# A helical minibinder at the surface of RimM

The starting design was a 78-residue minibinder that rested its first and third helices against the strands and loops of ribosome maturation factor RimM from Bacillota. All structures and binding effects described here were computed, and none was measured.

Target sequence: MKWVLIGEVATSHGNRGEIKVIPHTDFPERFLDMSEVRLFGKTDQEPRLVRRLEQARLHKGAVILKLEGVDSIDNAQALRGMHIKVSTAEVVPLPEGSYYIFQLIGLECVTTTGLSLGRITEVLQTGANDVYVVKPPPGLTDQAEILIPVLPHVVLEVDLERGQVLIELIDGLLE

Starting design: GEEGEEEEEERRRRLRAEMLKKADEAIDLVRRGEPYEEAARELMEEIEEKGMKPLLMVFKAWLPYEIEEEEEKRRRRQ

Backbone model:
Amino acid sequence: MKWVLIGEVATSHGNRGEIKVIPHTDFPERFLDMSEVRLFGKTDQEPRLVRRLEQARLHKGAVILKLEGVDSIDNAQALRGMHIKVSTAEVVPLPEGSYYIFQLIGLECVTTTGLSLGRITEVLQTGANDVYVVKPPPGLTDQAEILIPVLPHVVLEVDLERGQVLIELIDGLLE
Amino acid sequence: GEEGEEEEEERRRRLRAEMLKKADEAIDLVRRGEPYEEAARELMEEIEEKGMKPLLMVFKAWLPYEIEEEEEKRRRRQ
């Protein structure tokens, strides 16, 4: 089963067991519709804890959650640093032209001339523009990875059905 | 071997994240119309010193794009 990160527990909130979560999704309001929360340690491949979500509310760019059985500041603080993830089947569809990271991982980046740059292994989210991390095929470059800035004149098309991303090759990208 | 490659990837990811955060800060200066040239120069030098050539190419594509976008916005207001 594949898991998608949607938040990270930053700290306790108040003294009745609420937790403050920093969202890692463009749609933090999705927390408002959730019935349960799955918490992972940094390296966990499966949920460490699953708790019923009693209440959720948005608060100044973060999400405040009250989980069943987490009733004190000590209990809430014990969850600090844990990751909140959902399965890929629970992901809300995005508007056309927007994509979740899990949809992009594994897509083949191909230039306008048909040259394969390799497949996306990671997407680096930034405040400015995202960056695709691509594992190049052998012999294409001496670098361990190719980084593709997600700019309108560089990433021309994302075709999920073909499994491809069309790239305008810019000077220096393969050096 | 395999364990050595995983450690190198983790180090690379950590360094990439640090440099991208600084790149974001430099781009924010451009978007606000604030002086960016010293921050951009310092970042490019640091990226080169740390051997992060792929990231240098990303920033060299980003910076001119954002500068042009900000100049276009200013022209439209006049």

On binder helix 1, R12, R13 and R16 formed salt bridges in the region of the target's E122 and E145. L20 lay against target L124 and T126, while D24, I27 and R31 met the target's T126–A128 loop. Helix 3 offered a more hydrophobic face: P54, L55 and V58 gathered around target L147, W62 reached from target T126 to L151, and Y65 covered target L151, P152 and H153. Each round altered the current lead, initially this design, and was judged against it. Changes always refer to the binder.

## The faces of helices 1 and 3

Round 1 introduced R16M/L20F/L55F, and computed binding went down. Binder R16 had paired with the target's E122 and E145, whereas the uncharged methionine only grazed that area. F20 extended its reach to target V131, but F55 had little hold on target L147. The lost charge pairing was a plausible cause, although the three changes could not be separated.

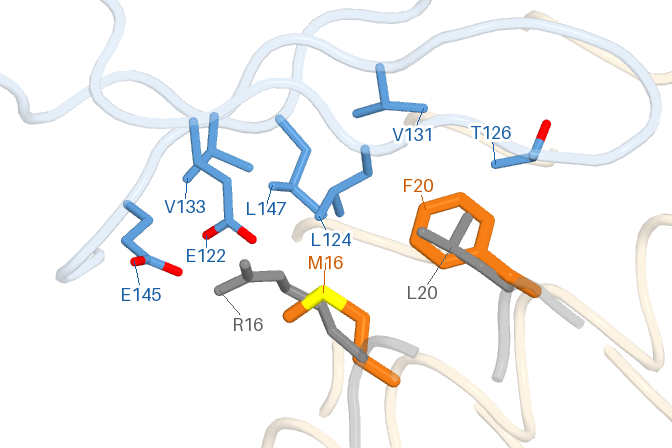
R16M and L20F near target E122, L124, T126 and E145, with old side chains in gray, new ones in orange and target residues in blue. Dashes in these pictures mark polar contacts in a single prediction; the text goes by what most predictions agree on, which may be fewer bonds.

In round 2, A61L was predicted to be tolerated. The small alanine had only skimmed the target's P149, L151 and I170, and leucine settled against P149 and I170. Meanwhile, binder D24 and I27 lost packing with the target's T126–A128 loop, which may have offset the extra hydrophobic contact. The lead was unchanged.

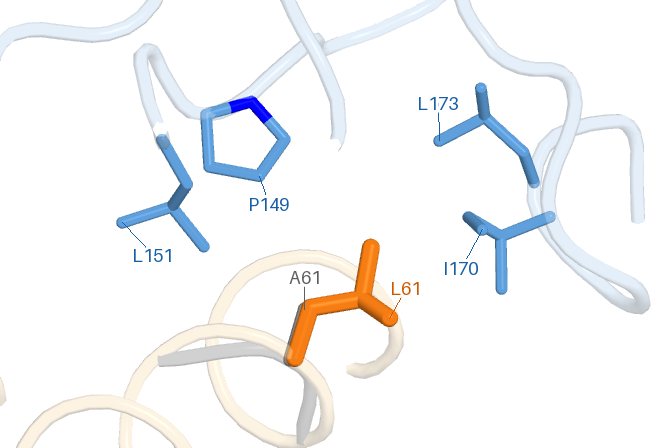
A61L beside target P149, L151, I170 and L173.

L55M, in round 3, left computed binding about level and was not adopted. Methionine lay against target L147 as leucine had, suggesting that a flexible nonpolar chain could do the same job. Binder W62 lost its hydrogen bond to target N129 without an evident cost.

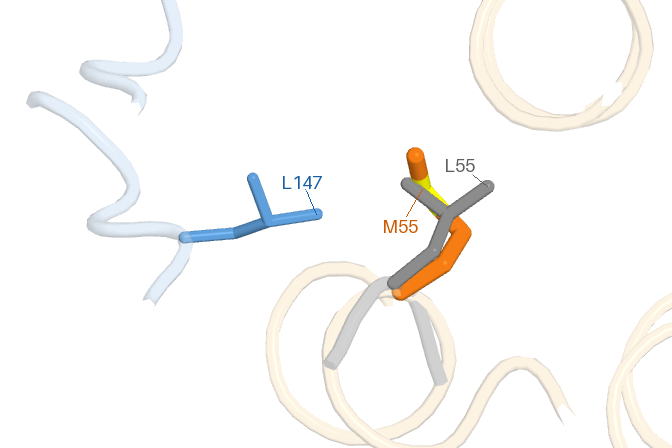
L55M next to target L147.

Round 4 combined L20F/P54Q/W62M, which performed much like the lead in silico and did not replace it. F20 again reached target V131, and Q54 added hydrogen bonds to the backbone of target L147 and L173. M62 gave up the tryptophan's contacts with target T126, A128 and V131, but kept N129 and L151 and found P149. Gains and losses may have balanced.

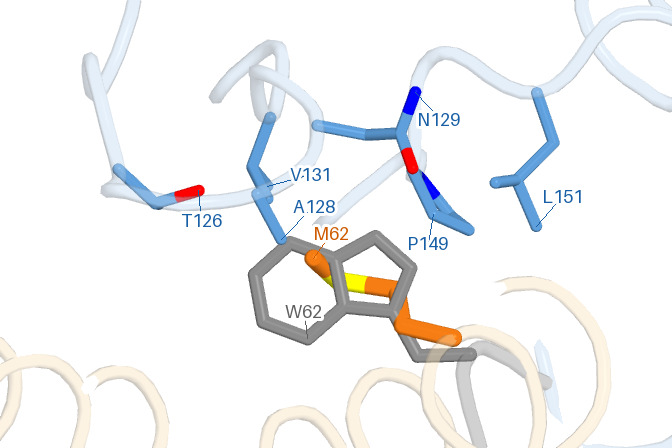
W62M among target T126, A128, N129, V131, P149 and L151.

## Around the target's T126–H153 surface

D24E/I27K/L55F, tested in round 5, made little difference to predicted binding, so the lead stayed. Binder D24 had hydrogen-bonded to target T126 and the backbone of G127 and A128, and I27 had touched A128. Neither replacement held a lasting contact, and binder R31 also left the loop, while F55 remained against target L147. Close attachment to this loop therefore appeared dispensable in this variant.

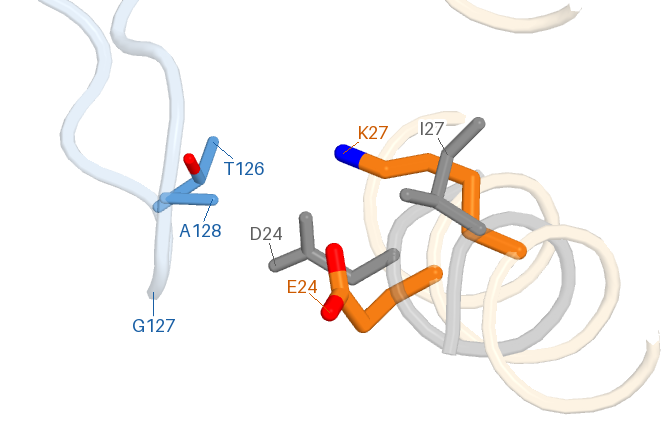
D24E and I27K opposite target T126, G127 and A128.

Round 6 brought R31K/A61F/W62D, predicted to be severely damaging. The variant could not be placed reliably on the target, so its contacts were unknown. Aspartate put a short, charged group where tryptophan had covered target V131 and L151, and burying such a charge would be costly. Crowding by F61 or the loss of binder R31's bond to target G127 could also have contributed.

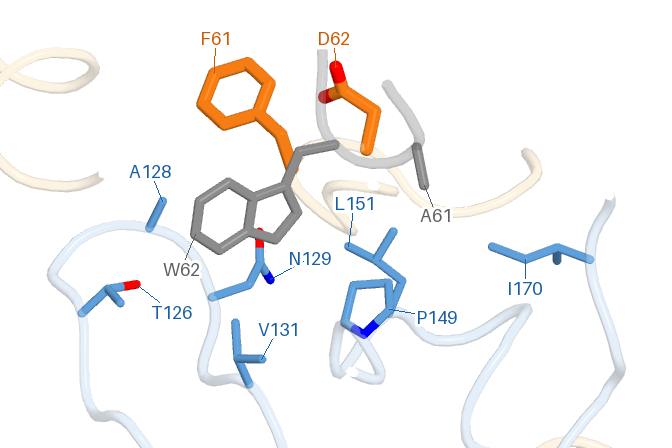
A61F and W62D, with the variant laid onto the earlier design's pose, near target N129, V131, P149, L151 and I170.

With R16G/R31K/A61S in round 7, computed binding fell sharply. Glycine removed the side chain that had paired with target E122 and E145, and the neighbouring binder residues R12 and R13 lost contacts as well. K31 only brushed target A128, and S61 stayed as marginal as alanine. Disruption of the charged patch probably mattered, though its share of the decline was uncertain.

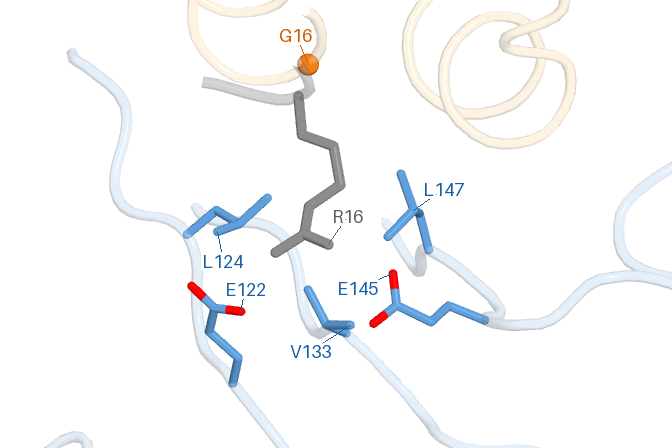
R16G facing target E122, L124, E145 and L147.

The round 8 variant, L20K/D24E/Y65F, underperformed in silico. K20 exchanged leucine's hydrophobic contact with target L124 for a hydrogen bond to the backbone of target Q125, and E24 kept only part of aspartate's bonding to the loop. F65 preserved the tyrosine's contacts with target L151, P152 and H153. Since D24E had appeared in a tolerated combination, the charge at position 20 was the likelier liability.

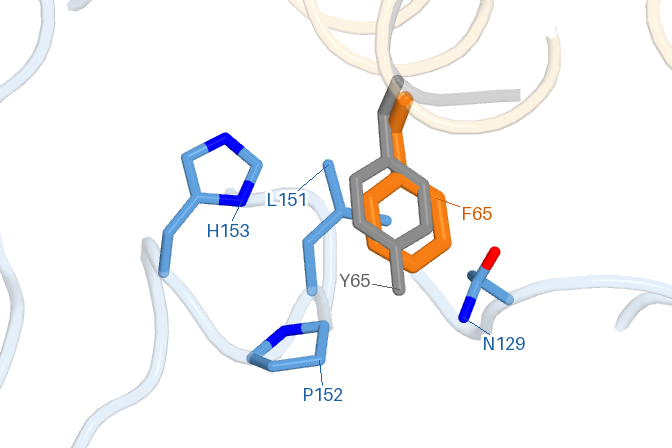
Y65F alongside target N129, L151, P152 and H153.

In round 9, D24L/W62Q/Y65I was predicted to be highly damaging, and no trustworthy arrangement of the complex emerged. Leucine could not make aspartate's side-chain hydrogen bonds to the target loop, and both aromatic residues that had covered target L151 were gone. As in round 6, a polar residue at position 62 accompanied the collapse, but it had not been tested alone.

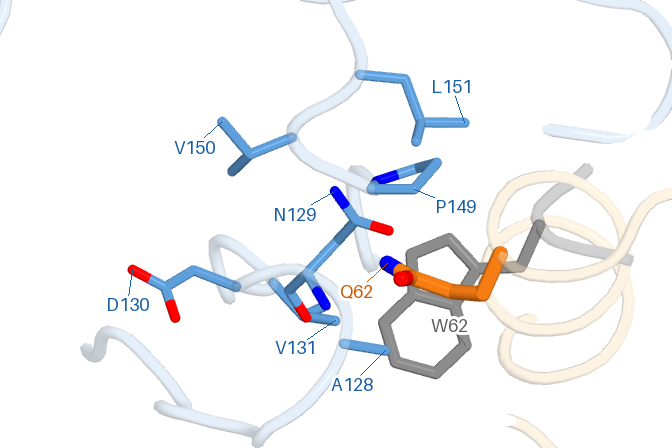
W62Q, with the variant laid onto the earlier design's pose, near target N129, V131, P149 and L151.

Y65V alone, in round 10, was predicted to be tolerated, and the lead was kept. Tyrosine had spread across the target's L151, P152 and H153, while valine made only slight contact with H153. The ring's broad contact seemed to contribute less than its extent implied.

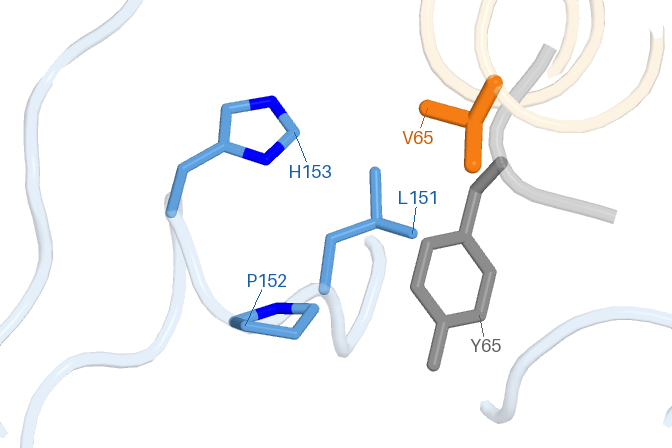
Y65V beside target L151, P152 and H153.

## The acidic patch and the surface around L147 and P149

Round 11 tested R16G by itself, and computed binding went down. The arginine's salt bridges to target E122 and E145 disappeared, along with its packing against target L124 and L147. Binder R12, R13 and L55 lost contacts too, though E66 gained a hydrogen bond to target N129. The cost probably reflected the missing charge and side-chain surface, perhaps compounded by glycine's tendency to loosen a helix. The milder decline than in round 7 suggested that R31K or A61S had added to the damage there.

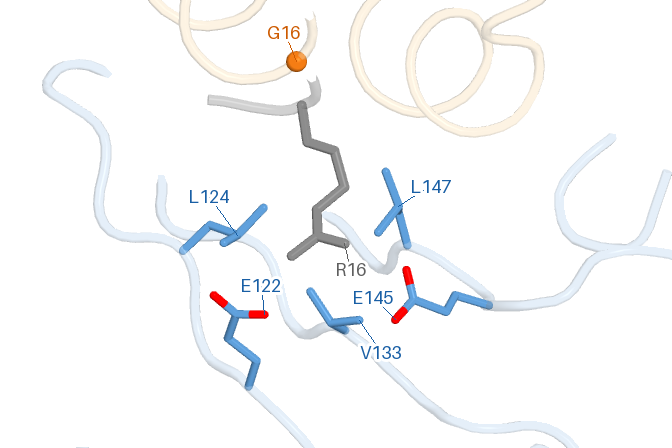
R16G opposite target E122, L124, V133, E145 and L147.

W62F, in round 12, was predicted to be advantageous and became the current lead. Phenylalanine could not hydrogen-bond to target N129 and no longer reached T126, but it stayed against A128, N129, V131 and L151 and added P149. Binder A61 also closed onto target P149, while D24 and R31 loosened on the target loop. The smaller, wholly nonpolar ring may have let helix 3 sit more snugly on this hydrophobic surface.

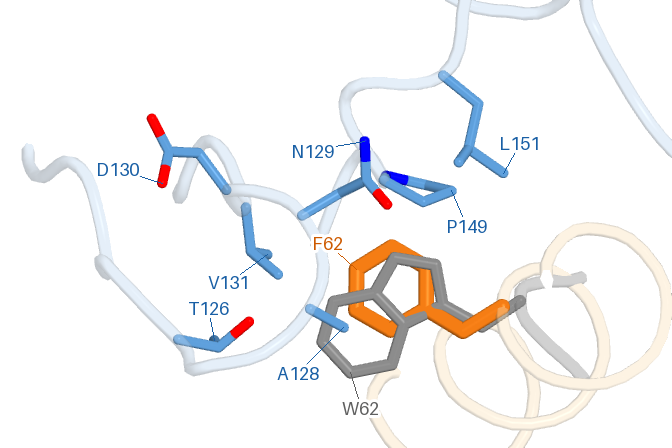
W62F among target A128, N129, V131, P149 and L151.

Round 13 added I47L/P54M/P64G, which outperformed the W62F design in silico and was carried forward. Proline 54 of the binder had touched target Q143 and L147, and methionine extended this to I146 and L173. Binder D24 renewed bonds to the target loop, while K53 and V58 lost contact with target E175 and V131, respectively. Position 47, on helix 2, and position 64, on helix 3, had no lasting target contact before or after, so any effect of theirs was presumably indirect.

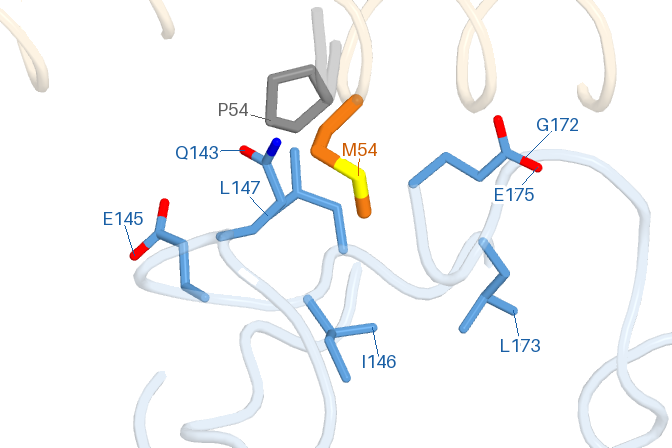
P54M, with the old binder laid onto the new pose, near target Q143, I146, L147 and L173.

The reversion M54P in round 14 left computed binding essentially unchanged, and the lead retained methionine. Proline gave up target I146 and L173 while keeping Q143 and L147. The methionine's wider reach was thus unlikely to explain the preceding gain. That pointed toward I47L, P64G or both, possibly through the shape or packing of the binder's helices.

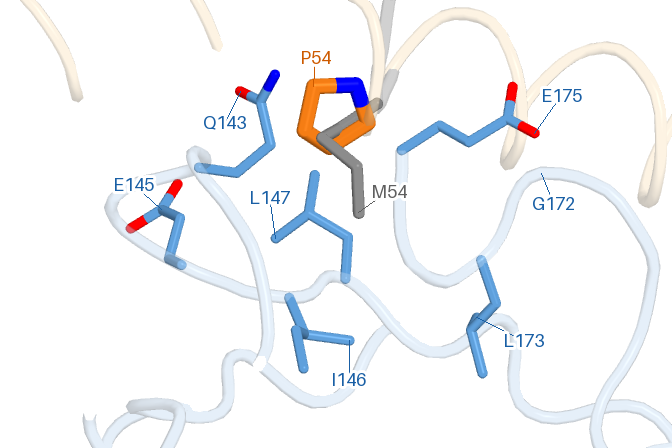
M54P beside target Q143, I146, L147 and L173.

## Helix 1 and the target's E122–V131 stretch

In round 15, R13K/R16H/F62V underperformed by a wide margin in silico. Neither K13 nor H16 maintained the arginines' salt bridges with the target's acidic patch. V62 still touched target N129 and L151 but lost V131 and P149, and binder M57 and A61 also came away from P149. Weakening both helices' contacts at once probably accounted for the size of the effect.

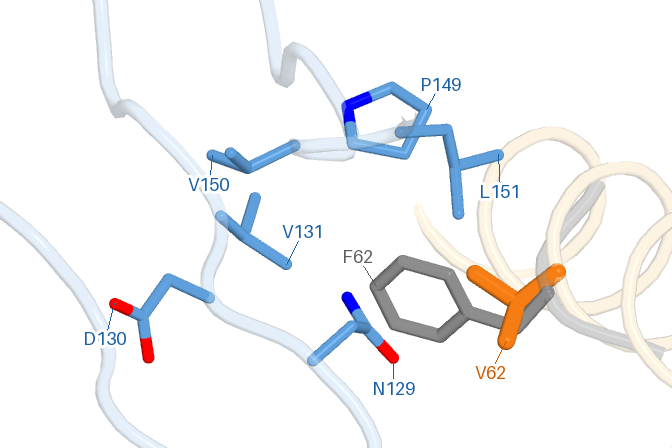
F62V near target N129, V131, P149 and L151.

R14Q/L20I/I27T, in round 16, was predicted to be damaging. Q14 removed a positive charge that had lain near the target's own R16, and I20 kept leucine's contacts with target L124 and T126. T27 lost touch with target A128, as did binder R31. Similar losses at the loop had been tolerated in round 5, so the contacts did not readily explain this result. The weaker helix preference of β-branched isoleucine and threonine was one possibility.

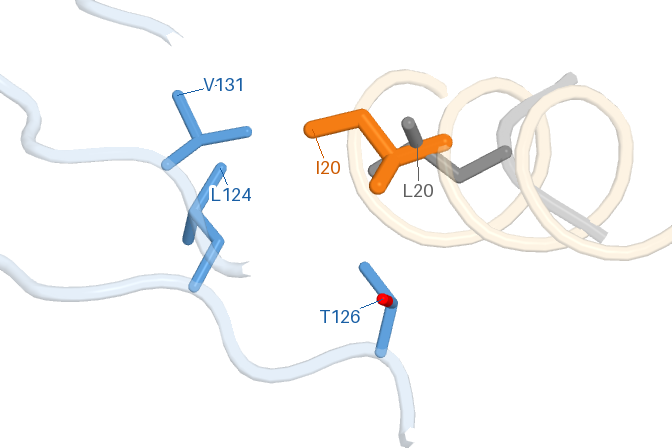
L20I against target L124, T126 and V131.

Round 17 introduced R16V, and computed binding declined. Valine could not pair with target E122 or E145 and only grazed L124, while binder D24 and I27 lost some of their hold on the target loop. Together with the methionine, glycine and histidine variants, this suggested that the site called for a long, positively charged side chain.

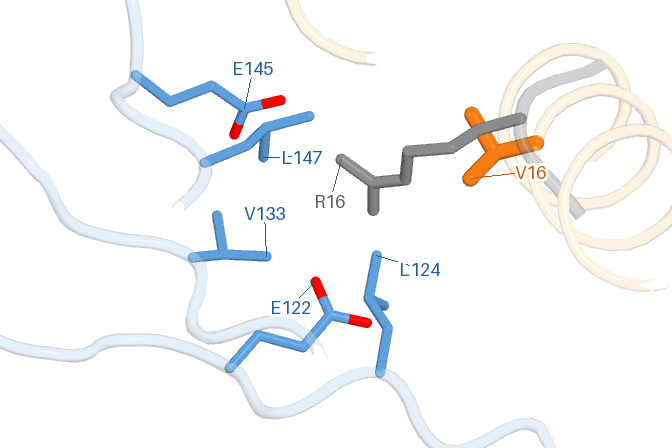
R16V facing target E122, L124, E145 and L147.

## The resulting interface

The best design was the lead from round 13, carrying I47L/P54M/W62F/P64G. Its computed binding was far above that of the starting design, and its interface was predicted with confidence.

Final design: GEEGEEEEEERRRRLRAEMLKKADEAIDLVRRGEPYEEAARELMEELEEKGMKMLLMVFKAFLGYEIEEEEEKRRRRQ

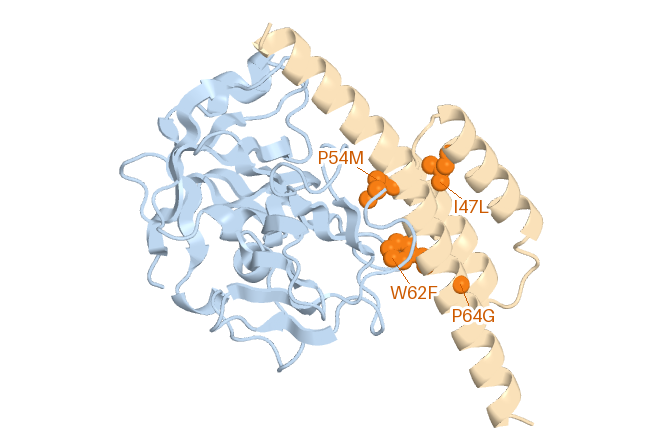
The whole final complex, with the target in pale blue, the binder in pale orange and side chains that differ from the start as orange spheres.

The predictions favored a binder that joined charge pairing on helix 1 to hydrophobic packing on helix 3. At binder position 16 they favored arginine, reaching target E122 and E145 with R13 alongside, and every variant that replaced it fared worse. At position 62 they favored phenylalanine over tryptophan, lying against target V131, P149 and L151. Methionine there was tolerated in combination, whereas aspartate, glutamine and valine appeared only in strongly disfavored combinations.

Around these anchors, the predictions were consistent with leucine or phenylalanine at binder position 20, over target L124 and T126, and nonpolar residues at 55, 57 and 58 along the target's L147–P149 surface. Positions 54 and 65 accepted quite different side chains, position 61 took alanine or leucine, and extra contacts did not reliably raise computed binding. L47 and G64 were best kept together, since their effects were never separated. The predictions argued chiefly against removing the charge at 16 and, less directly, against a polar or small residue at 62 or a charge at 20.